Student: The target is a cupin type-2 domain-containing protein from Pseudomonadota, with this sequence: MALKVHNLLDSINVTPGSVPKINLLMTDDLASDVYYFEANSVLDWHRHPNGDQVFYFMQGEGTFYLQEEGGAEESVAVKAGSVVLAPKGTWHKVVAGNATMVAAQATKAGAGMEQRG

The starting minibinder is: DFMAFHKGLTPEEKTQFFDEWVGDNPEAKAQYDRIAAKNGDTPASRYDYMDHMSSSESFLASAAAFLKRKNQ

Modelled complex:
Amino acid sequence: MALKVHNLLDSINVTPGSVPKINLLMTDDLASDVYYFEANSVLDWHRHPNGDQVFYFMQGEGTFYLQEEGGAEESVAVKAGSVVLAPKGTWHKVVAGNATMVAAQATKAGAGMEQRG
Amino acid sequence: DFMAFHKGLTPEEKTQFFDEWVGDNPEAKAQYDRIAAKNGDTPASRYDYMDHMSSSESFLASAAAFLKRKNQ
Repeated sequence: MALKVHNLLDSINVTPGSVPKINLLMTDDLASDVYYFEANSVLDWHRHPNGDQVFYFMQGEGTFYLQEEGGAEESVAVKAGSVVLAPKGTWHKVVAGNATMVAAQATKAGAGMEQRG
Repeated sequence: DFMAFHKGLTPEEKTQFFDEWVGDNPEAKAQYDRIAAKNGDTPASRYDYMDHMSSSESFLASAAAFLKRKNQ
């Protein structure tokens, strides 16, 4: 495997009307991606049934939501420097504030993904 | 948008599309097969892999071709 580097803040690429997952790194064991949120955009409720996921917030502000199946919804404010865990099997949603937000994530390759709704 | 594309497919079309895309893209098939051998091959694992790869040139080309055929 060749040594690679990605600078996710050099070329922020917001897609109007959506929050596409942009893959940075993919191995047999680990996936790492970035999301470029336009102001007030939403990465809607989803979960990873077979792996934990960590979010690193790199720029901007927003709200991270978490909900265990059948449980109460929880939320926290996030900003540049925030780190949040989405535990295996728990639902999460991410909402950008009034400006561009950049969030990176890492998860186990093969963690799976399920949309809620 | 990958989510919108995928939601527009029936369960049968989801399986058909995945099989066509990895069948046309040997590196993706090999990587997916290694990941699935360790973690399971389920609808959730296929969705996850497609989601990670959904901005790739090969995925976008396959999705466009599939929609064109489906809409005929």

Tutor: All the structures and outcomes here come from computation, not from experiment.

Student: What does K7→Q/D51→S do to the binder?

Tutor: Predicted affinity stays about level, so the starting design stands. Binder S51 replaces a salt bridge to target K21 with a hydrogen bond and still rests against target M113, though binder H52 loses its contact with K21. Position 7 has little contact to lose.

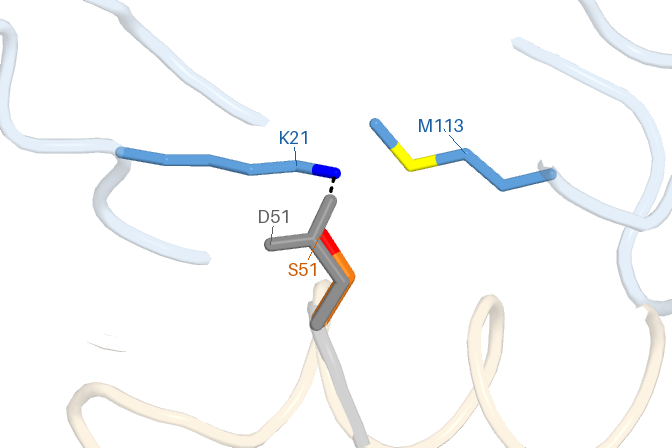
D51→S is shown by target K21 and M113, with the old side chain gray, the new one orange and target residues blue. The close-ups each come from a single predicted structure, whose polar contacts are dashed; the text follows the consensus of the predictions, so the two can differ.

Student: And S45→N?

Tutor: Predicted affinity rises, making this the best design so far. In binder helix 4, serine only grazes target G112, while asparagine brushes G110, A111 and G112. Binder N39 meanwhile loses its hydrogen bonds to target K108 and A109, so the contacts don't readily explain the gain.

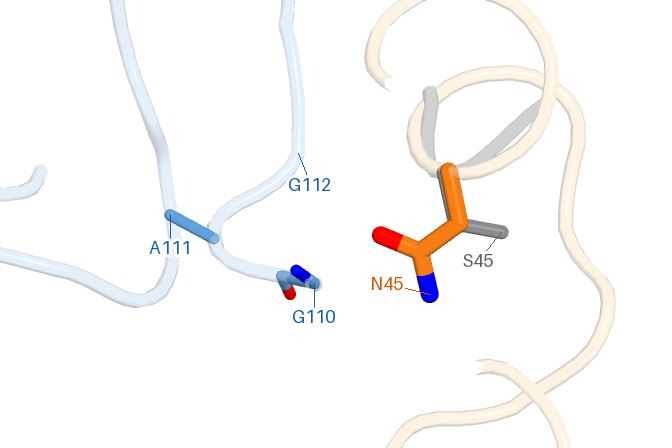
S45→N is shown beside target G110, A111 and G112.

Student: With N45 carried forward, what about D48→P?

Tutor: It underperforms badly in silico, with no reliable placement on the target. Binder D48 hydrogen-bonds to the backbone of target G112 and lies against G112 and M113. Proline cannot offer that side-chain bond and may also distort helix 4.

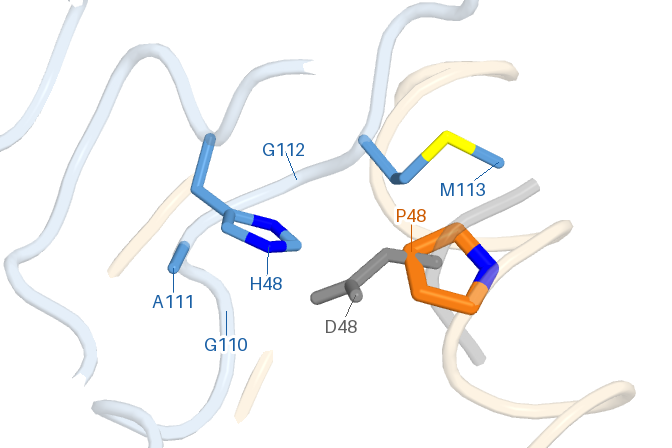
D48→P appears with target H48 and the G110 to M113 loop.

Student: How does N39→S/S55→G fare?

Tutor: Predicted affinity falls. Binder position 39 still touches target G110, but glycine at 55 gives up a hydrogen bond to the target's K21 backbone and contact with its I22. That loss is a plausible cause, although neither mutation is tested alone.

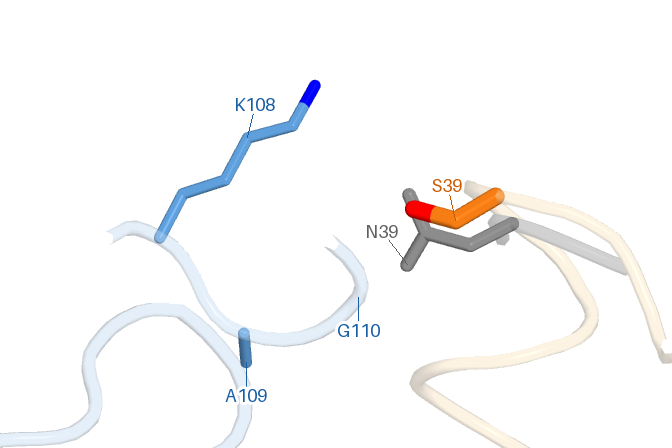
N39→S is drawn near target K108, A109 and G110.

Student: What happens with Q31→A?

Tutor: The variant roughly ties in silico and is not kept. Alanine in binder helix 3 loses glutamine's contact with target M26, including a hydrogen bond to its backbone, while binder Y47 gains contact with target E114. The bond appears dispensable here.

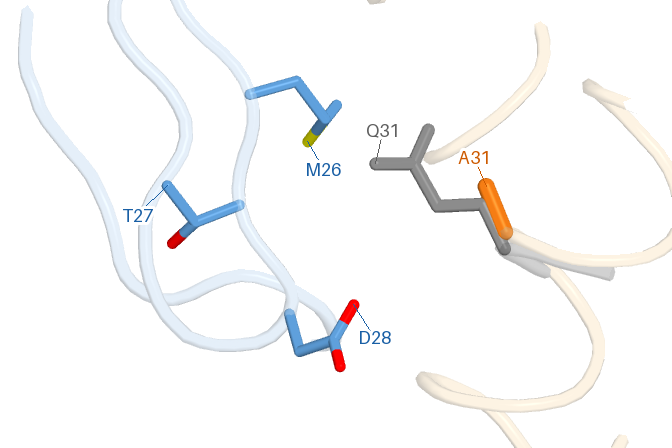
Q31→A is shown with target M26, T27 and D28.

Student: And M3→F/D48→E?

Tutor: Predicted affinity hardly moves, so neither is carried forward. Binder M3 touches only target Q115, whereas phenylalanine also reaches L43, H46 and M113. Binder E48 keeps the hydrogen bond to the target's G112 backbone and adds others to G110 and A111. Extra contacts need not add up to a gain, and one mutation could be masking the other.

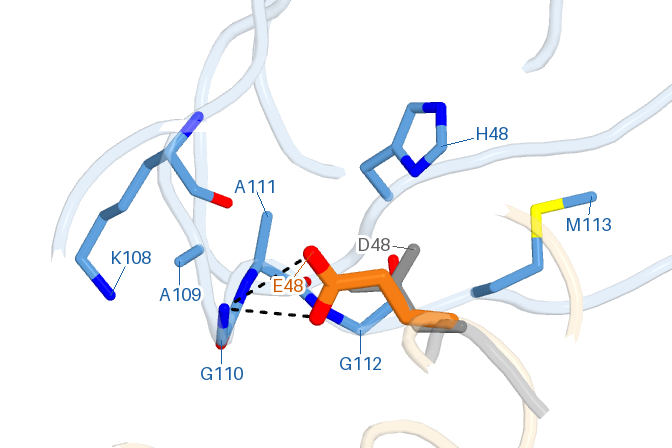
D48→E appears with target H48 and the stretch from K108 to M113.

Student: What about D1→S/D51→H?

Tutor: It performs about as well in silico as the best design so far, which stays. Binder position 1 loosens its contact with target S18. Histidine at 51 loses the salt bridge to target K21 but still sits against K21 and M113, again suggesting that the charge is optional.

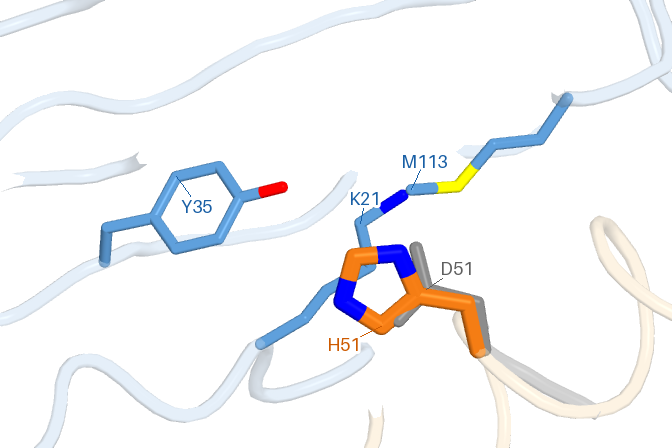
D51→H is drawn with target K21, Y35 and M113.

Student: What does N39→Y do?

Tutor: Predicted affinity is essentially unchanged, and N39 stays. The tyrosine keeps contact with target G110, reaches A109 and hydrogen-bonds to D29. There seems to be room for a ring, but no clear reward.

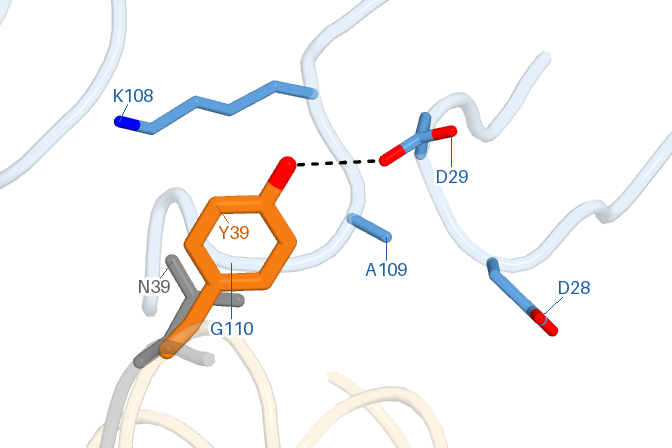
N39→Y is shown among target D28, D29, K108, A109 and G110.

Student: And H52→F?

Tutor: Predicted affinity falls steeply, and the modelled complex becomes too uncertain to read. Binder H52 nestles against target K21, M26 and A31 while hydrogen-bonding to D33. Phenylalanine keeps a ring but lacks the nitrogens, probably leaving that target carboxylate without a partner.

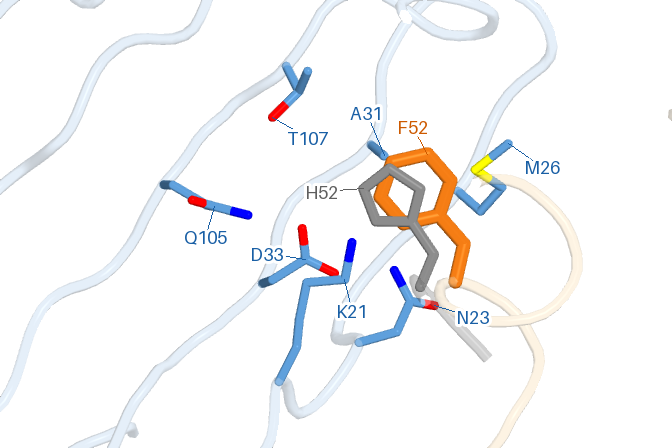
H52→F appears amid target residues including K21, M26, A31 and D33.

Student: How does D1→E/Y49→H compare?

Tutor: It underperforms in silico. Binder Y49 lies against target M26, which the smaller, more polar histidine only skims. Position 1 likewise goes from resting on target S18 to brushing S18 and V19. Either loosening could be responsible, despite new contacts elsewhere.

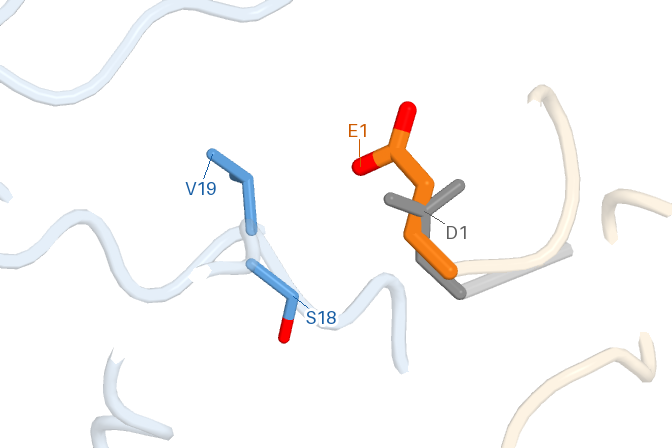
D1→E is drawn beside target S18 and V19.

Student: What about S54→Y?

Tutor: Predicted affinity falls. Serine in this binder loop scarcely reaches target K21, while tyrosine leans on it and hydrogen-bonds to its backbone. However, binder S55 loses its own bond to that backbone, so the new interaction may displace a more useful one.

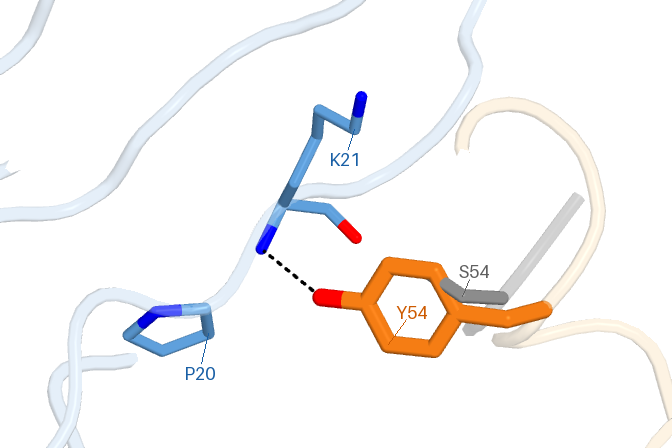
S54→Y is shown next to target P20 and K21.

Student: And K38→G/D48→T?

Tutor: This variant underperforms by a wide margin in silico and yields no trustworthy bound structure. It removes both the lysine that pairs with target D29 and the aspartate that bonds to target G112. Glycine and threonine are also poor helix formers, but the blame cannot be divided between them.

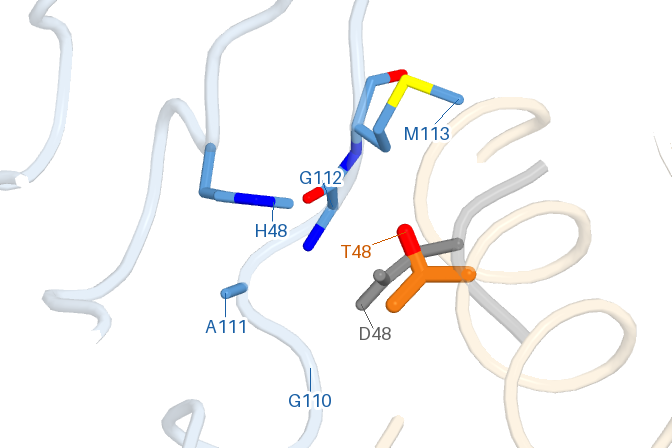
D48→T appears with target H48 and G110 through M113.

Student: What happens with D48→M?

Tutor: Predicted affinity falls. Methionine spreads across target T107, A109, A111, G112 and M113, yet loses the hydrogen bond to G112. Since the variant with glutamate holds level, this target loop likely prefers a carboxylate that can accept backbone hydrogen bonds over added hydrophobic bulk.

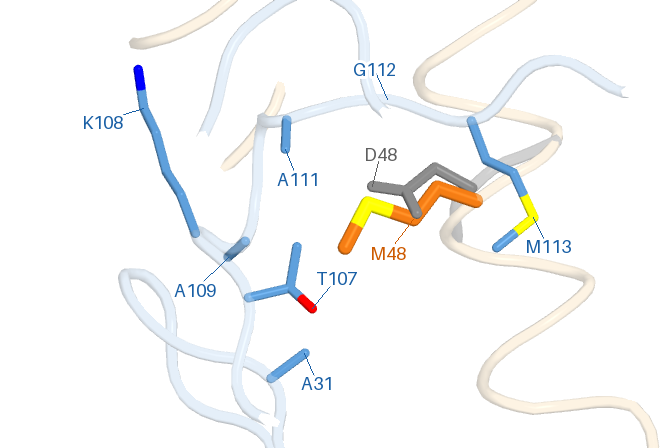
D48→M is drawn with target residues including T107, A109, G112 and M113.

Student: How does I35→E fare?

Tutor: It underperforms in silico. Binder I35 fits against target D28 and A109, whereas glutamate merely grazes M26 and may be repelled by D28. Binder Q31, R34 and Y47 also lose contacts, although helix 1 gains some.

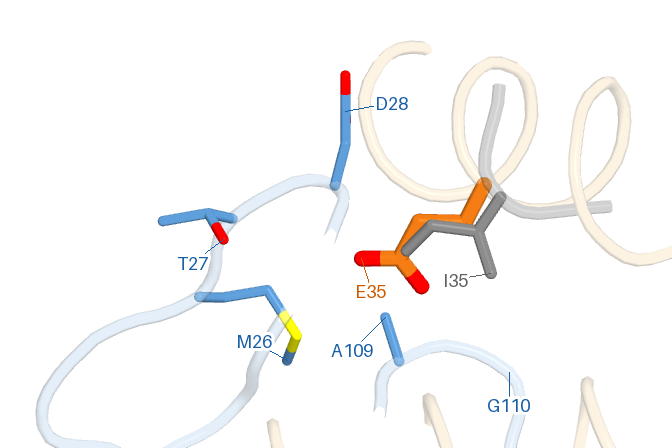
I35→E is shown with target M26, T27, D28, A109 and G110.

Student: And I35→A?

Tutor: Predicted affinity falls sharply. Alanine makes no lasting contact with the target, and binder Q31 loses its bond to target M26. Charge repulsion cannot explain this one, so the two variants together suggest that isoleucine's nonpolar bulk matters for filling the space by target D28 and A109.

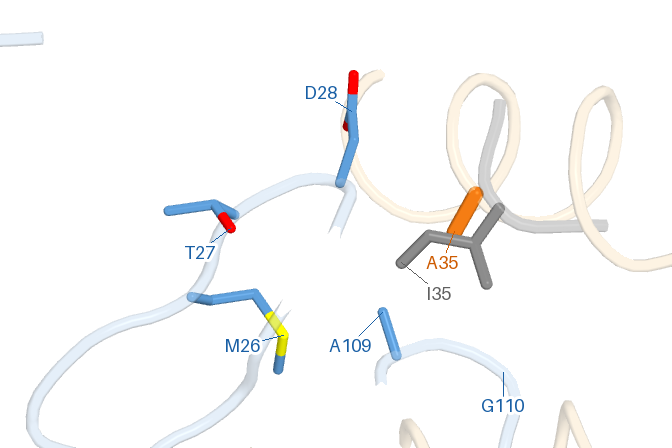
I35→A appears beside target M26 to D28, A109 and G110.

Student: What does M3→F/H6→N do?

Tutor: It outperforms in silico and becomes the best design so far. Binder F3 extends beyond target Q115 to L43, H46 and M113, and its backbone hydrogen-bonds to Q115. Binder N6 also bonds to Q115, where histidine had no stable contact. Elsewhere in helix 1, F2 meets target M113, and K7 touches target Q115 and bonds to the R116 backbone, while binder Y47 lets go of M113 and Q115. Neither mutation earns the credit alone, particularly as F3 brings no gain when paired with E48.

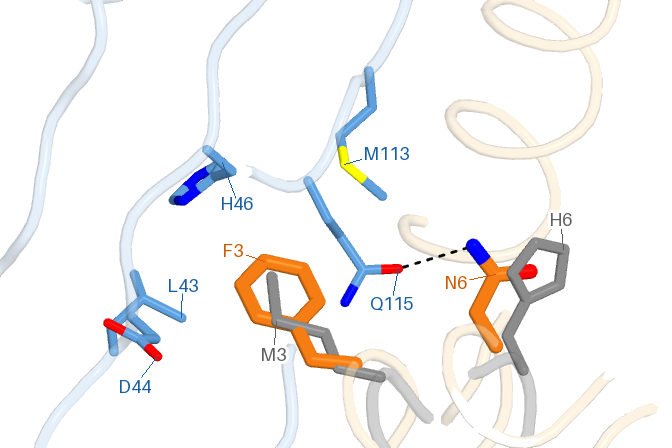
M3→F/H6→N is shown with target L43, D44, H46, M113 and Q115.

Student: Building on F3, N6 and N45, what about Q31→L/D51→E?

Tutor: Predicted affinity falls a long way. Leucine trades the hydrogen bond to target M26 for contact with T27 and D28. Glutamate keeps the salt bridge to target K21 but leaves M113. Binder F2 also loses target M113, and F3 loses target L43 and H46, so the pair may shift how the whole binder sits.

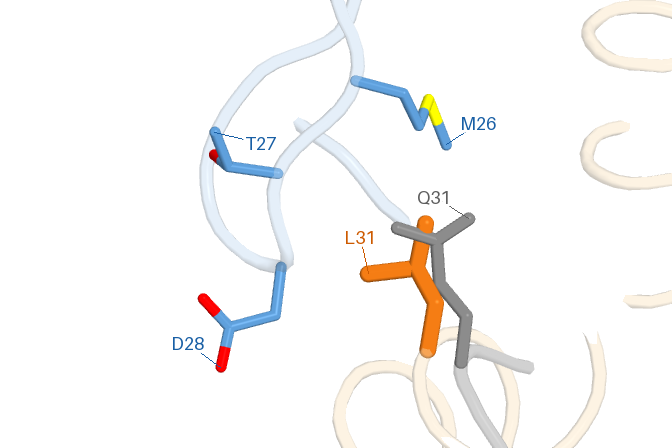
Q31→L is drawn near target M26, T27 and D28.

Student: And F3→L?

Tutor: The two are about even in silico, so F3 stays. Leucine retains contact with target H46, M113 and Q115, along with the backbone hydrogen bond. It misses target L43, and binder K7 slips off Q115, with little apparent cost. An aromatic ring seems unnecessary here.

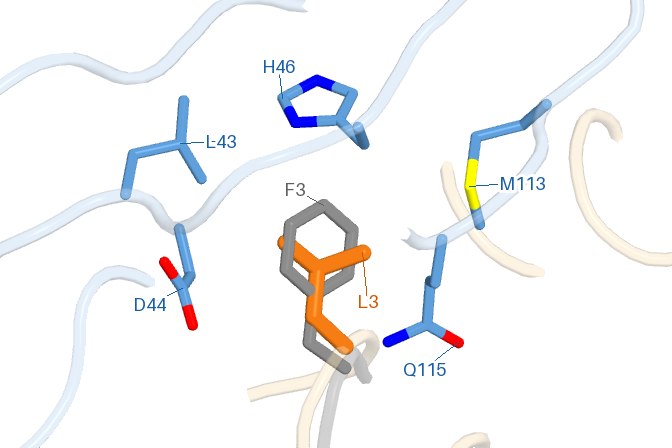
F3→L appears with target L43, D44, H46, M113 and Q115.

Student: Which design is best overall?

Tutor: The one carrying M3→F/H6→N/S45→N, which far outperforms the start in silico and has a confidently predicted interface: DFFAFNKGLTPEEKTQFFDEWVGDNPEAKAQYDRIAAKNGDTPANRYDYMDHMSSSESFLASAAAFLKRKNQ

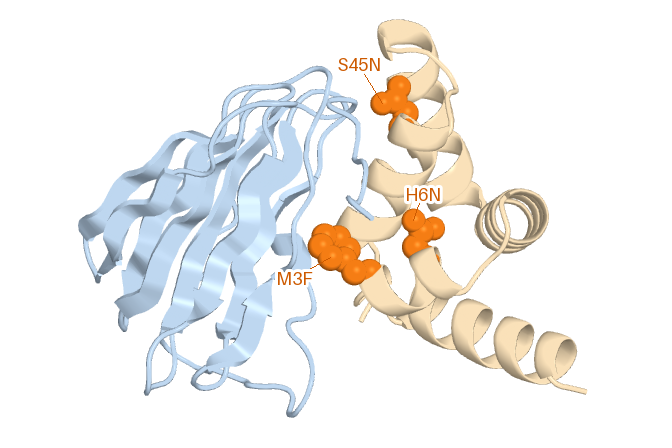
The whole final complex shows the target in pale blue and the binder in pale orange, with side chains that differ from the start as orange spheres.

Student: So what does this target want from a binder?

Tutor: The predictions most clearly favor a bulky nonpolar residue at binder position 35 against target D28 and A109, a carboxylate at 48 for the target backbone around G112, and histidine at 52 to bond with target D33. They also favor asparagine at 45, and phenylalanine or leucine at 3 together with asparagine at 6, facing target M113 and Q115. Keeping binder K38, Y49 and S55 looks prudent, though that evidence comes from paired mutations.

Binder positions 31, 39 and 51 tolerate some substitutions, but leucine at 31 with glutamate at 51 is strongly disfavored. The predictions also argue against alanine or glutamate at 35, proline or methionine at 48, phenylalanine at 52 and tyrosine at 54. Added contact tends not to help here when it costs an existing hydrogen bond to the target's backbone at K21 or G112.